Reshaping a nanobody against a Leptonema illini protein

Let's begin with a methionine. It sits in a loop of our target, the transcobalamin-like C-terminal domain-containing protein from Leptonema illini, and our starting nanobody gathers side chains around its flexible, greasy tip. Every structure and outcome we discuss comes from computation, and none has been measured at the bench.

Here is the target: MQPIRIILTGLIALTLLQCGKEPSAPQTSGEVTVEITGKTLTGTIVSGATLLETMDKLKAAGQIQFEASGTGEMTMVDSLNGQKNEGAGDTKRNWLYAHNGKLSPLGIGQLKLNPGDRITWCFVLWQDRESCK

And here is the starting nanobody: QVQLQESGGGLVQAGGSLRLSCAASGYIFSITSMGWYRQAPGKEREFVAAINVLGSTYYADSVKGRFTISRDNAKNTVYLQMNSLKPEDTAVYYCAAADFLRNRRPYWGQGTQVTVSS

This is the structural model for those sequences.
């Protein structure tokens, strides 16, 4: 009785996948970098997955906590790792994120990722937003 | 400071159409995602439709094929064209603006009543 879990024999490629003839290593998932206030995490994606999907995986793995409101494409991050957005005003810090060095105008359910992408989450005043790269 | 004002609600017979408008003032409309939500008496507010800053649109399953969201950045206005209306579409419809760039609480309009009679 072969255990089903023996698939990803390491760096070597073989999965004992009986559907079709996939003898070589399967196409690997791509990786993205998610940095949160200086701490760097690696997410695994299929190309075109959303940032929301990536963050959900990191949360399920216990690597982050976040709370959000809305669903899907209108999902808005309310808190990250226990820190809530502070709201509007010149003295208020909120969670912003950069995608590949540029602040993103998209919700996390709207941004599609490619392997090698870098996400940087920053908890900053609006006047300091250019530090979020 | 964003202010949102809905208009175009009213009473319509089932199978009819209405067009809702939401005019924004006091803010840069073109950098927000705009959405419509609705709330029937005794129910939670539910998502209806959204249009993001790039023009991509999203719909709740219950309205797909009947409702169309659009935006006119020159007029700072978002529209909801509602066709083939059903009594279950009866609700107060709220416009929402989300500034995902700044990740701030969404702005909400005061709502406009839509009543669909059989």
């Amino acid at each position: 009785m072969q255990p089903i879990r023996i698939i990803l024999t390491g760096l070597i490629a073989l999965t004992l996948l009986q559907c079709g003839k996939e003898p070589s290593a399967p196409q690997t998932s791509g990786e993205v970098t998610v940095e949160i206030t200086g701490k760097t995490l690696t997410g695994t994606i299929v190309s075109g997955a959303t940032l929301l999907e990536t963050m959900d995986k990191l949360k399920a793995a216990g690597q982050i906590q976040f709370e959000a409101s809305g669903t899907g494409e209108m999902t808005m991050v309310d808190s990250l790792n226990g820190q809530k957005n502070e709201g509007a005003g010149d003295t208020k810090r909120n969670w912003l994120y950069a995608h590949n060095g540029k602040l993103s105008p998209l919700g996390i359910g709207q941004l599609k990722l490619n392997p090698g992408d870098r996400i940087t989450w920053c908890f900053v005043l609006w006047q300091d937003r250019e530090s979020c790269k | 400071q964003v202010q949102l004002q809905e208009s175009g609600g009213g009473l319509v017979q089932a199978g009819g159409s209405l067009r809702l408008s939401c005019a924004a003032s006091g803010y840069i409309f073109s950098i927000t995602s705009m959405g419509w939500y609705r709330q029937a008496p005794g129910k939670e507010r539910e998502f209806v439709a959204a249009i993001n800053v790039l023009g991509s649109t999203y719909y709740a399953d219950s309205v797909k094929g009947r409702f169309t969201i659009s935006r006119d950045n020159a007029k700072n206005t978002v529209y909801l064209q509602m066709n083939s209306l059903k009594p279950e579409d009866t609700a107060v419809y709220y416009c929402a603006a989300a500034d995902f760039l700044r990740n701030r609480r969404p702005y909400w309009g005061q709502g406009t009543q839509v009543t669909v009679s059989s």

Numbering runs sequentially along each chain, without an antibody scheme. Our methionine is the target's Met74, met by the binder's Phe47, Ala50 and Phe100. Each mutant is built on the working design, the best so far, and compared with it.

Mutant 1. We change the binder's Phe100 to Thr, in CDR3, and the predicted hold on the target is far looser. The phenyl ring lies against the target's Met74, Met76, Leu106, Gly107 and Gln110, whereas the mutant cannot be placed reliably. A small, polar threonine probably cannot cover this largely nonpolar patch.

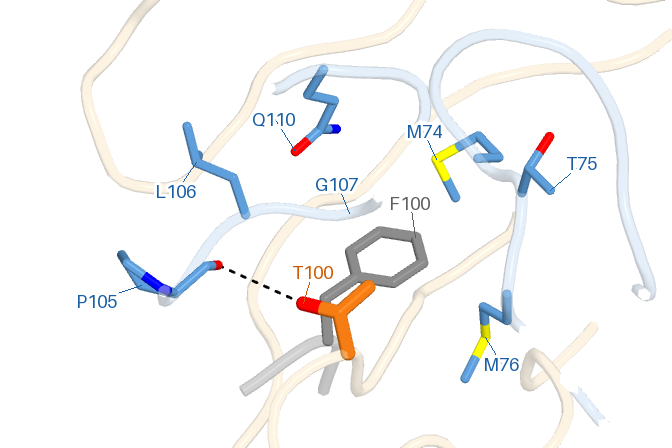
Phe100 to Thr near the target's Met74, Met76 and Leu106, with the old side chain gray, the new one orange and target residues blue. Each close-up shows one of several predicted models, with close polar atoms joined by dashes; the text counts only contacts that most of the models share.

Mutant 2. Next door, we take Leu101 to Phe, and the computed effect on binding is detrimental. Leucine rests on the target's Pro105 and Trp126. Phenylalanine keeps both and reaches the target's Leu103 and Ser104 too, so the contacts don't explain the loss.

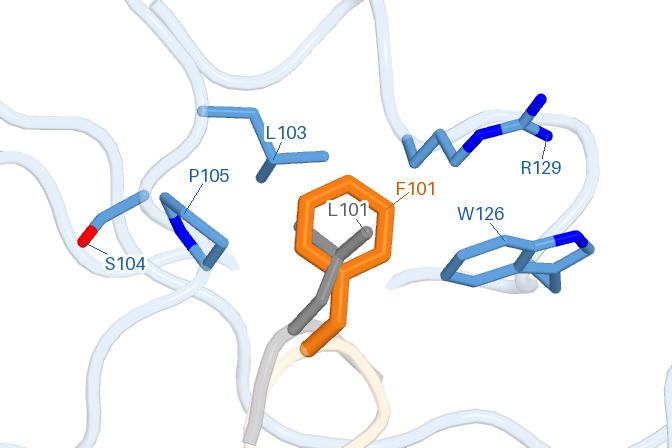
Leu101 to Phe beside the target's Leu103, Ser104, Pro105 and Trp126.

Mutant 3. When Tyr58 to Thr in CDR2 and Asp99 to Leu in CDR3 are modeled together, the complex is greatly destabilized. Tyrosine leans on the target's Glu73 and Gln110, while aspartate only grazes Met76. The mutant finds no dependable binding position. We may suspect the missing ring, but cannot separate the substitutions.

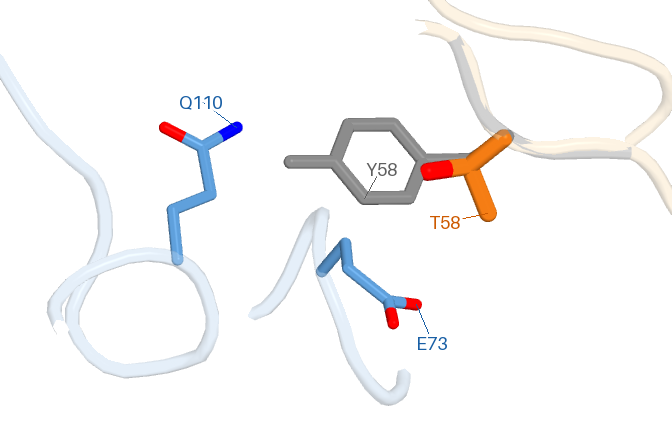
Tyr58 to Thr near the target's Glu73 and Gln110, with the mutant laid onto the earlier design's pose.

Mutant 4. With Arg102 to Val, in CDR3, the predicted grip is much weaker. Arginine lies against the target's Trp126, and with valine the docking becomes uncertain. The long side chain may help seat the loop on that indole ring, at least with its present neighbors.

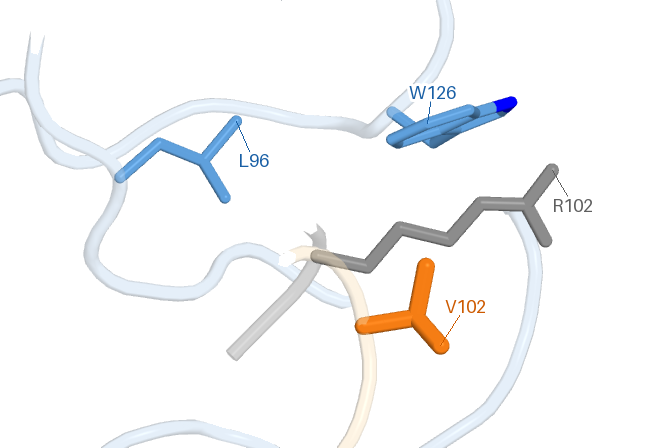
Arg102 to Val near the target's Leu96 and Trp126.

Mutant 5. The effect of Asp99 to His on predicted binding is unfavorable. Either side chain merely brushes the target's Met76, and the binder's Arg102 even gains a salt bridge to the target's Asp90. The interface offers no clear reason for the decline.

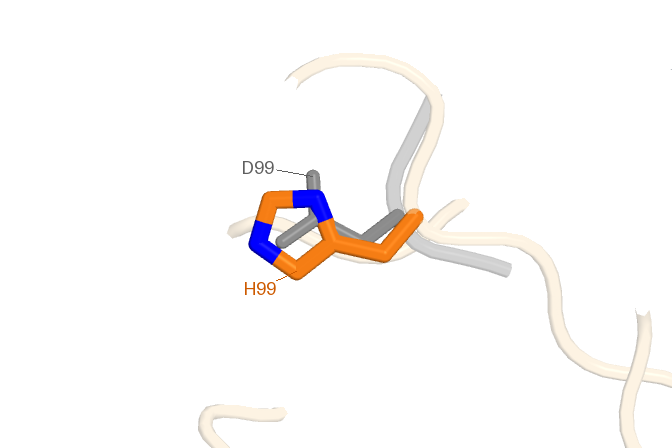
Asp99 to His, with no target residue near enough to draw.

Mutant 6. We model Leu101 to Val with Arg105 to Thr, both in CDR3, and the complex is destabilized. Valine still meets the target's Pro105 and Trp126, and threonine skims Met76 as arginine does. With the same partners throughout, we can blame neither substitution in particular.

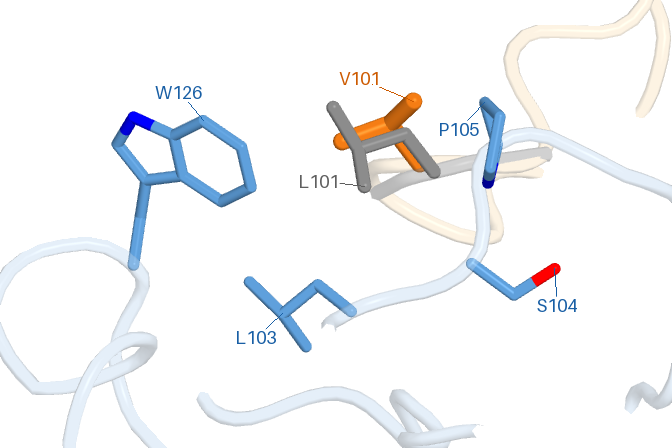
Leu101 to Val beside the target's Pro105 and Trp126.

Mutant 7. Now we change Arg105 to Glu, and the predicted hold is firmer. Arginine has only a glancing contact with the target's Met76, and glutamate has no persistent partner. Reversing the charge might help the loop or the overall electrostatics, but no direct contact accounts for the gain. Glu105 enters the working design.

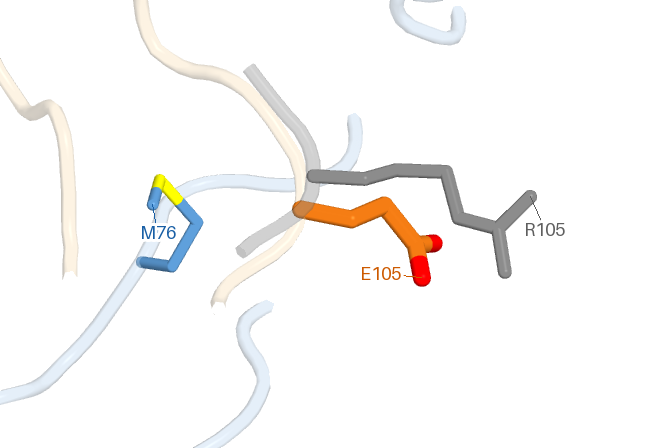
Arg105 to Glu near the target's Met76.

Mutant 8. In CDR1, Ser33 to Gly is strongly detrimental to computed binding. Serine hydrogen-bonds to the target's Gln110, whereas glycine has no side chain to offer and hardly reaches Met74. The binder's Asn103 also loses a hydrogen bond to the target's Asn85. That small hydroxyl seems to be an anchor.

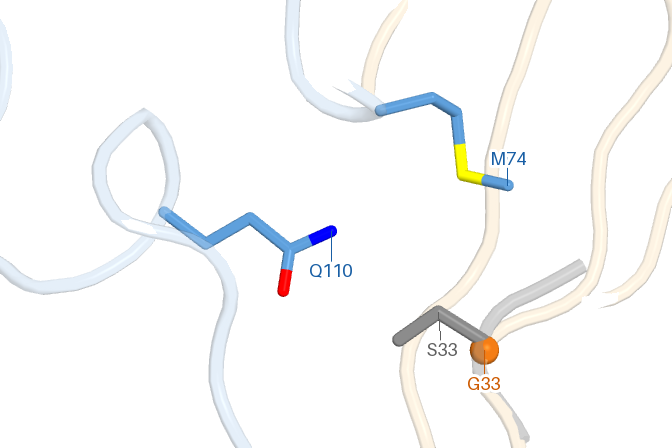
Ser33 to Gly near the target's Met74 and Gln110.

Mutant 9. When Asn103 to Leu is modeled in CDR3, the complex is less stable. Asparagine hydrogen-bonds to the target's Asn85 and to the backbone of Val77 and Trp95. Leucine's side chain cannot do that, and only brushes Met76. The binder's Phe47 also leaves Met74, and its Arg104 leaves Ala88. The loop probably needs those polar ties in this arrangement.

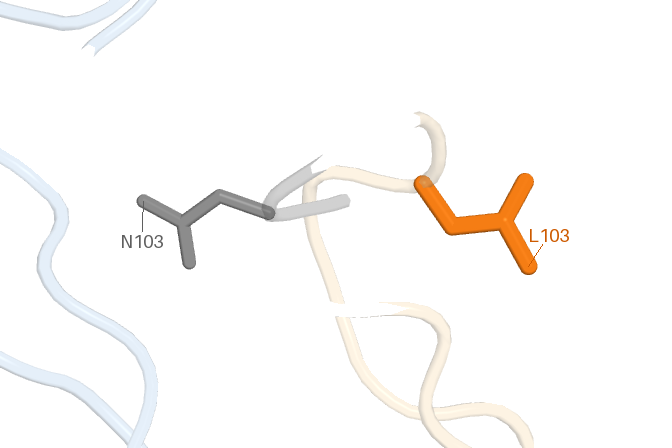
Asn103 to Leu, with the old binder laid onto the new pose and no target residue close enough to draw.

Mutant 10. We take Pro106 to Tyr, late in CDR3, and the predicted hold is far firmer. Proline here scarcely contacts the target's Met76. Tyrosine spreads across Ser69, Gly70, Met74 and Met76 and hydrogen-bonds to the Met74 backbone, so it plausibly fills an underused surface.

The loop's other contacts shift too. The binder's Asn103 trades its hydrogen bonds for contact with the target's Ala88, Arg104 settles against Met76, and the Arg102 backbone bonds to Asn94. We carry Tyr106 forward.

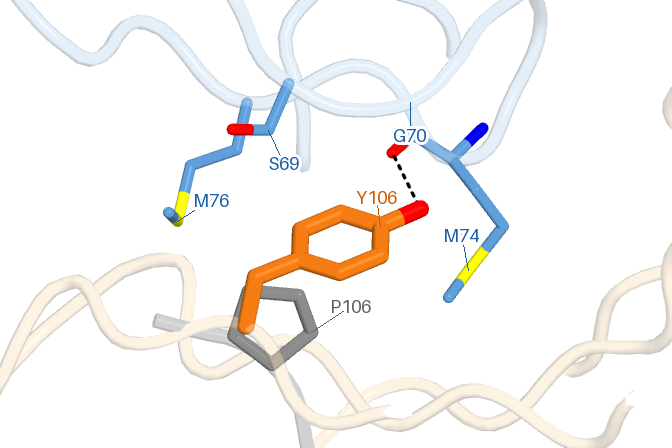
Pro106 to Tyr beside the target's Ser69, Gly70, Met74 and Met76.

Mutant 11. The computed effect of Glu105 to Asn is about neutral. Both residues sit at the fringe, lightly touching the target's Met76 and Ala88. The binder's Asn103 again bonds to Val77, Asn85 and Trp95, while the contacts just gained by Arg102, Asn103 and Arg104 disappear. These arrangements may be roughly equivalent, and we keep Glu105.

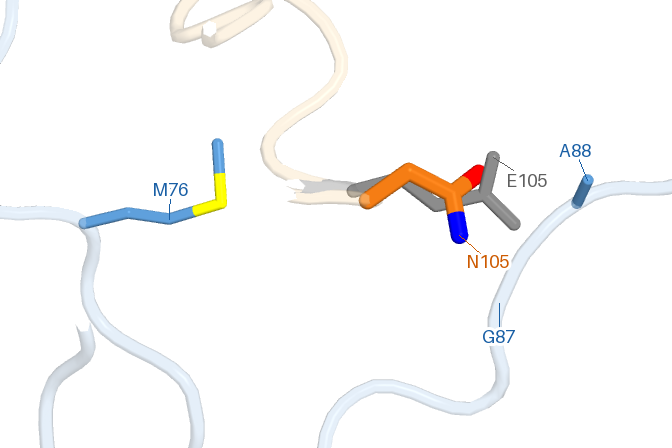
Glu105 to Asn near the target's Met76, Gly87 and Ala88.

Mutant 12. Modeling Tyr58 to Gly with Asn103 to Leu gives a much less stable complex. Glycine gives up the target's Gln110 and nearly all contact with Glu73, and leucine meets Ala88 more faintly than asparagine does. The binder's Arg102 loses its bond to Asn94, and Arg104 slips off Asn85. Either substitution could contribute.

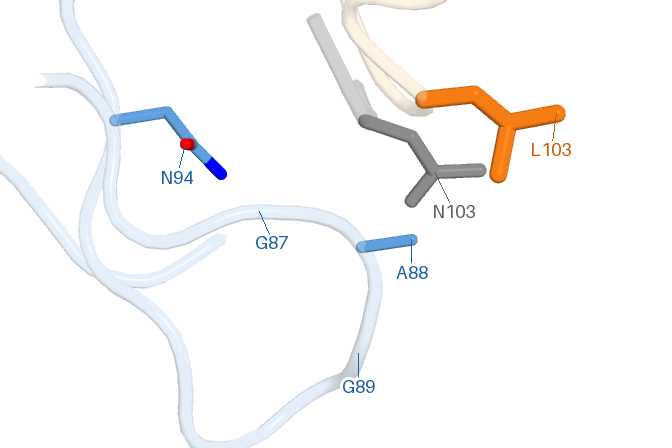
Asn103 to Leu near the target's Gly87, Ala88, Gly89 and Asn94.

Mutant 13. With Phe100 to Val and Arg104 to Ile, the predicted grip is far looser. Of the ring's partners on the target, valine retains only Gly107. Arginine runs along Met76, Asn85 and Asn94 and hydrogen-bonds to the Trp95 backbone, but isoleucine sits by Gly87 and Ala88 instead. The result fits a need for bulk at position 100, though arginine's loss may also count.

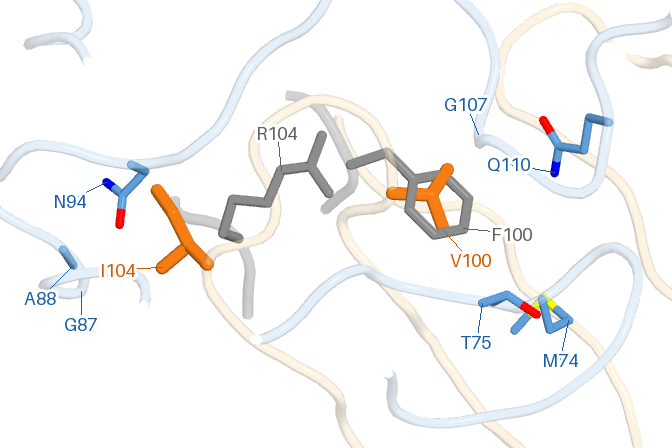
Phe100 to Val and Arg104 to Ile, with the target's Met74, Gly87, Ala88, Asn94 and Gly107.

Mutant 14. We combine Leu101 to Phe with Arg102 to Val, and the effect on predicted binding is favorable. Phenylalanine adds the target's Leu96, Leu103 and Ser104 to Pro105 and Trp126. Valine stays on Trp126, although the Asp90 salt bridge and the backbone bond to Asn94 go. In CDR2, Asn52 gains a hydrogen bond to the target's Gln110, while Val53 leaves Pro105.

Remember that each substitution hurts alone in the starting design. Perhaps valine makes room for the ring, or perhaps Glu105 and Tyr106 change how the loop sits. We cannot tell which, and both substitutions join the working design.

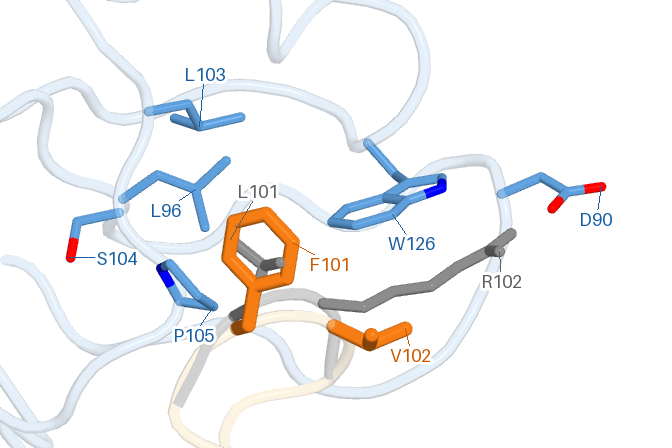
Leu101 to Phe and Arg102 to Val near the target's Asp90, Leu96, Pro105 and Trp126.

Mutant 15. When Tyr106 to Phe is modeled, the complex is destabilized. The ring covers the same target residues, but without the hydroxyl, the hydrogen bond to the Met74 backbone is gone. The binder's Asn52 also releases Gln110, and Arg104 leaves Met76 while bonding to the Val77 backbone. We infer that the hydroxyl adds something beyond the ring's packing.

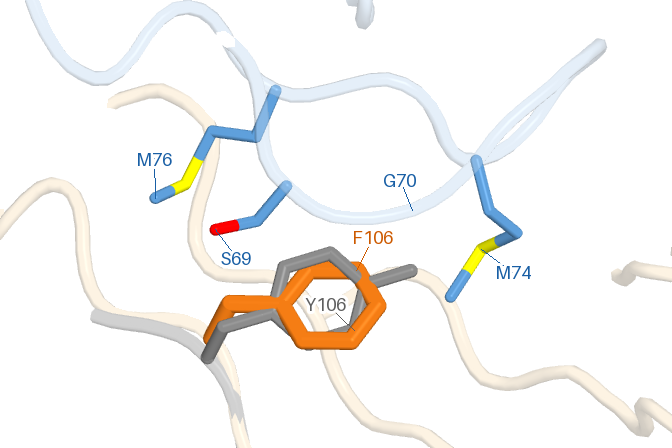
Tyr106 to Phe beside the target's Ser69, Gly70, Met74 and Met76.

Mutant 16. We pair Tyr58 to Glu with Tyr106 to Trp, and the predicted hold is looser. Glutamate loses the target's Gln110 and bonds to the Glu73 backbone, but brings negative charges together. Tryptophan stays against both methionines, bonding to Ser69 instead of the Met74 backbone. The binder's Tyr37 and Asn52 lose hydrogen bonds, while Glu105 gains one. Repulsion and the altered bonding are both plausible causes.

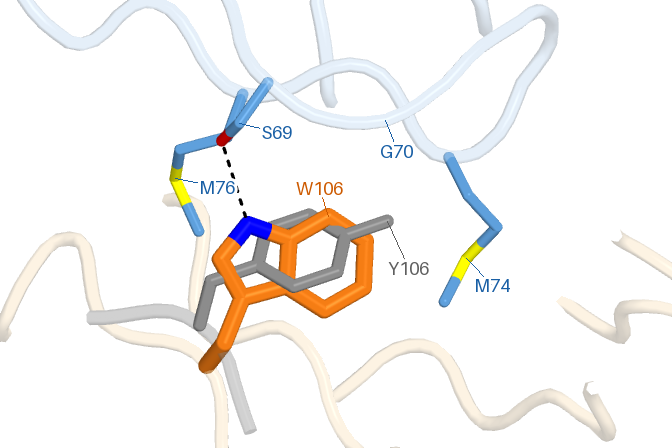
Tyr106 to Trp beside the target's Ser69, Gly70, Met74 and Met76.

Our best design is therefore mutant 14, carrying Leu101 to Phe, Arg102 to Val, Arg105 to Glu and Pro106 to Tyr. It is predicted to bind far better than the start, with a confidently modeled interface.

Here is its sequence: QVQLQESGGGLVQAGGSLRLSCAASGYIFSITSMGWYRQAPGKEREFVAAINVLGSTYYADSVKGRFTISRDNAKNTVYLQMNSLKPEDTAVYYCAAADFFVNREYYWGQGTQVTVSS

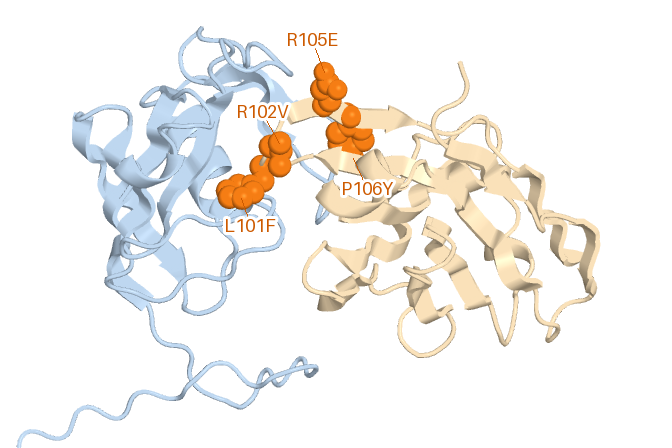
The final complex, with the target pale blue, the binder pale orange and the changed side chains as orange spheres.

So what does this target want? The predictions favor aromatic rings around its Met74 and Met76: the binder's Phe100, and Tyr106 with its hydroxyl reaching the backbone. Framework Tyr37 and Phe47, with Ala50 in CDR2, complete the surroundings of Met74. Near the target's Trp126, they favor the nonpolar Phe101 and Val102, but only as tested, together and alongside Glu105 and Tyr106.

At the target's Gln110, the models favor small hydrogen-bonding side chains, Ser33 and Asn52. The binder's Tyr58 and long, polar Arg104 also look worth keeping, though neither is ever changed alone. Position 105 does better with glutamate than arginine, and later accepts asparagine.

Finally, the predictions argue against shrinking Phe100, removing the hydroxyl at 33 or 106, and placing histidine at 99 or leucine at 103. More tentatively, they warn against an acid facing the target's Glu73.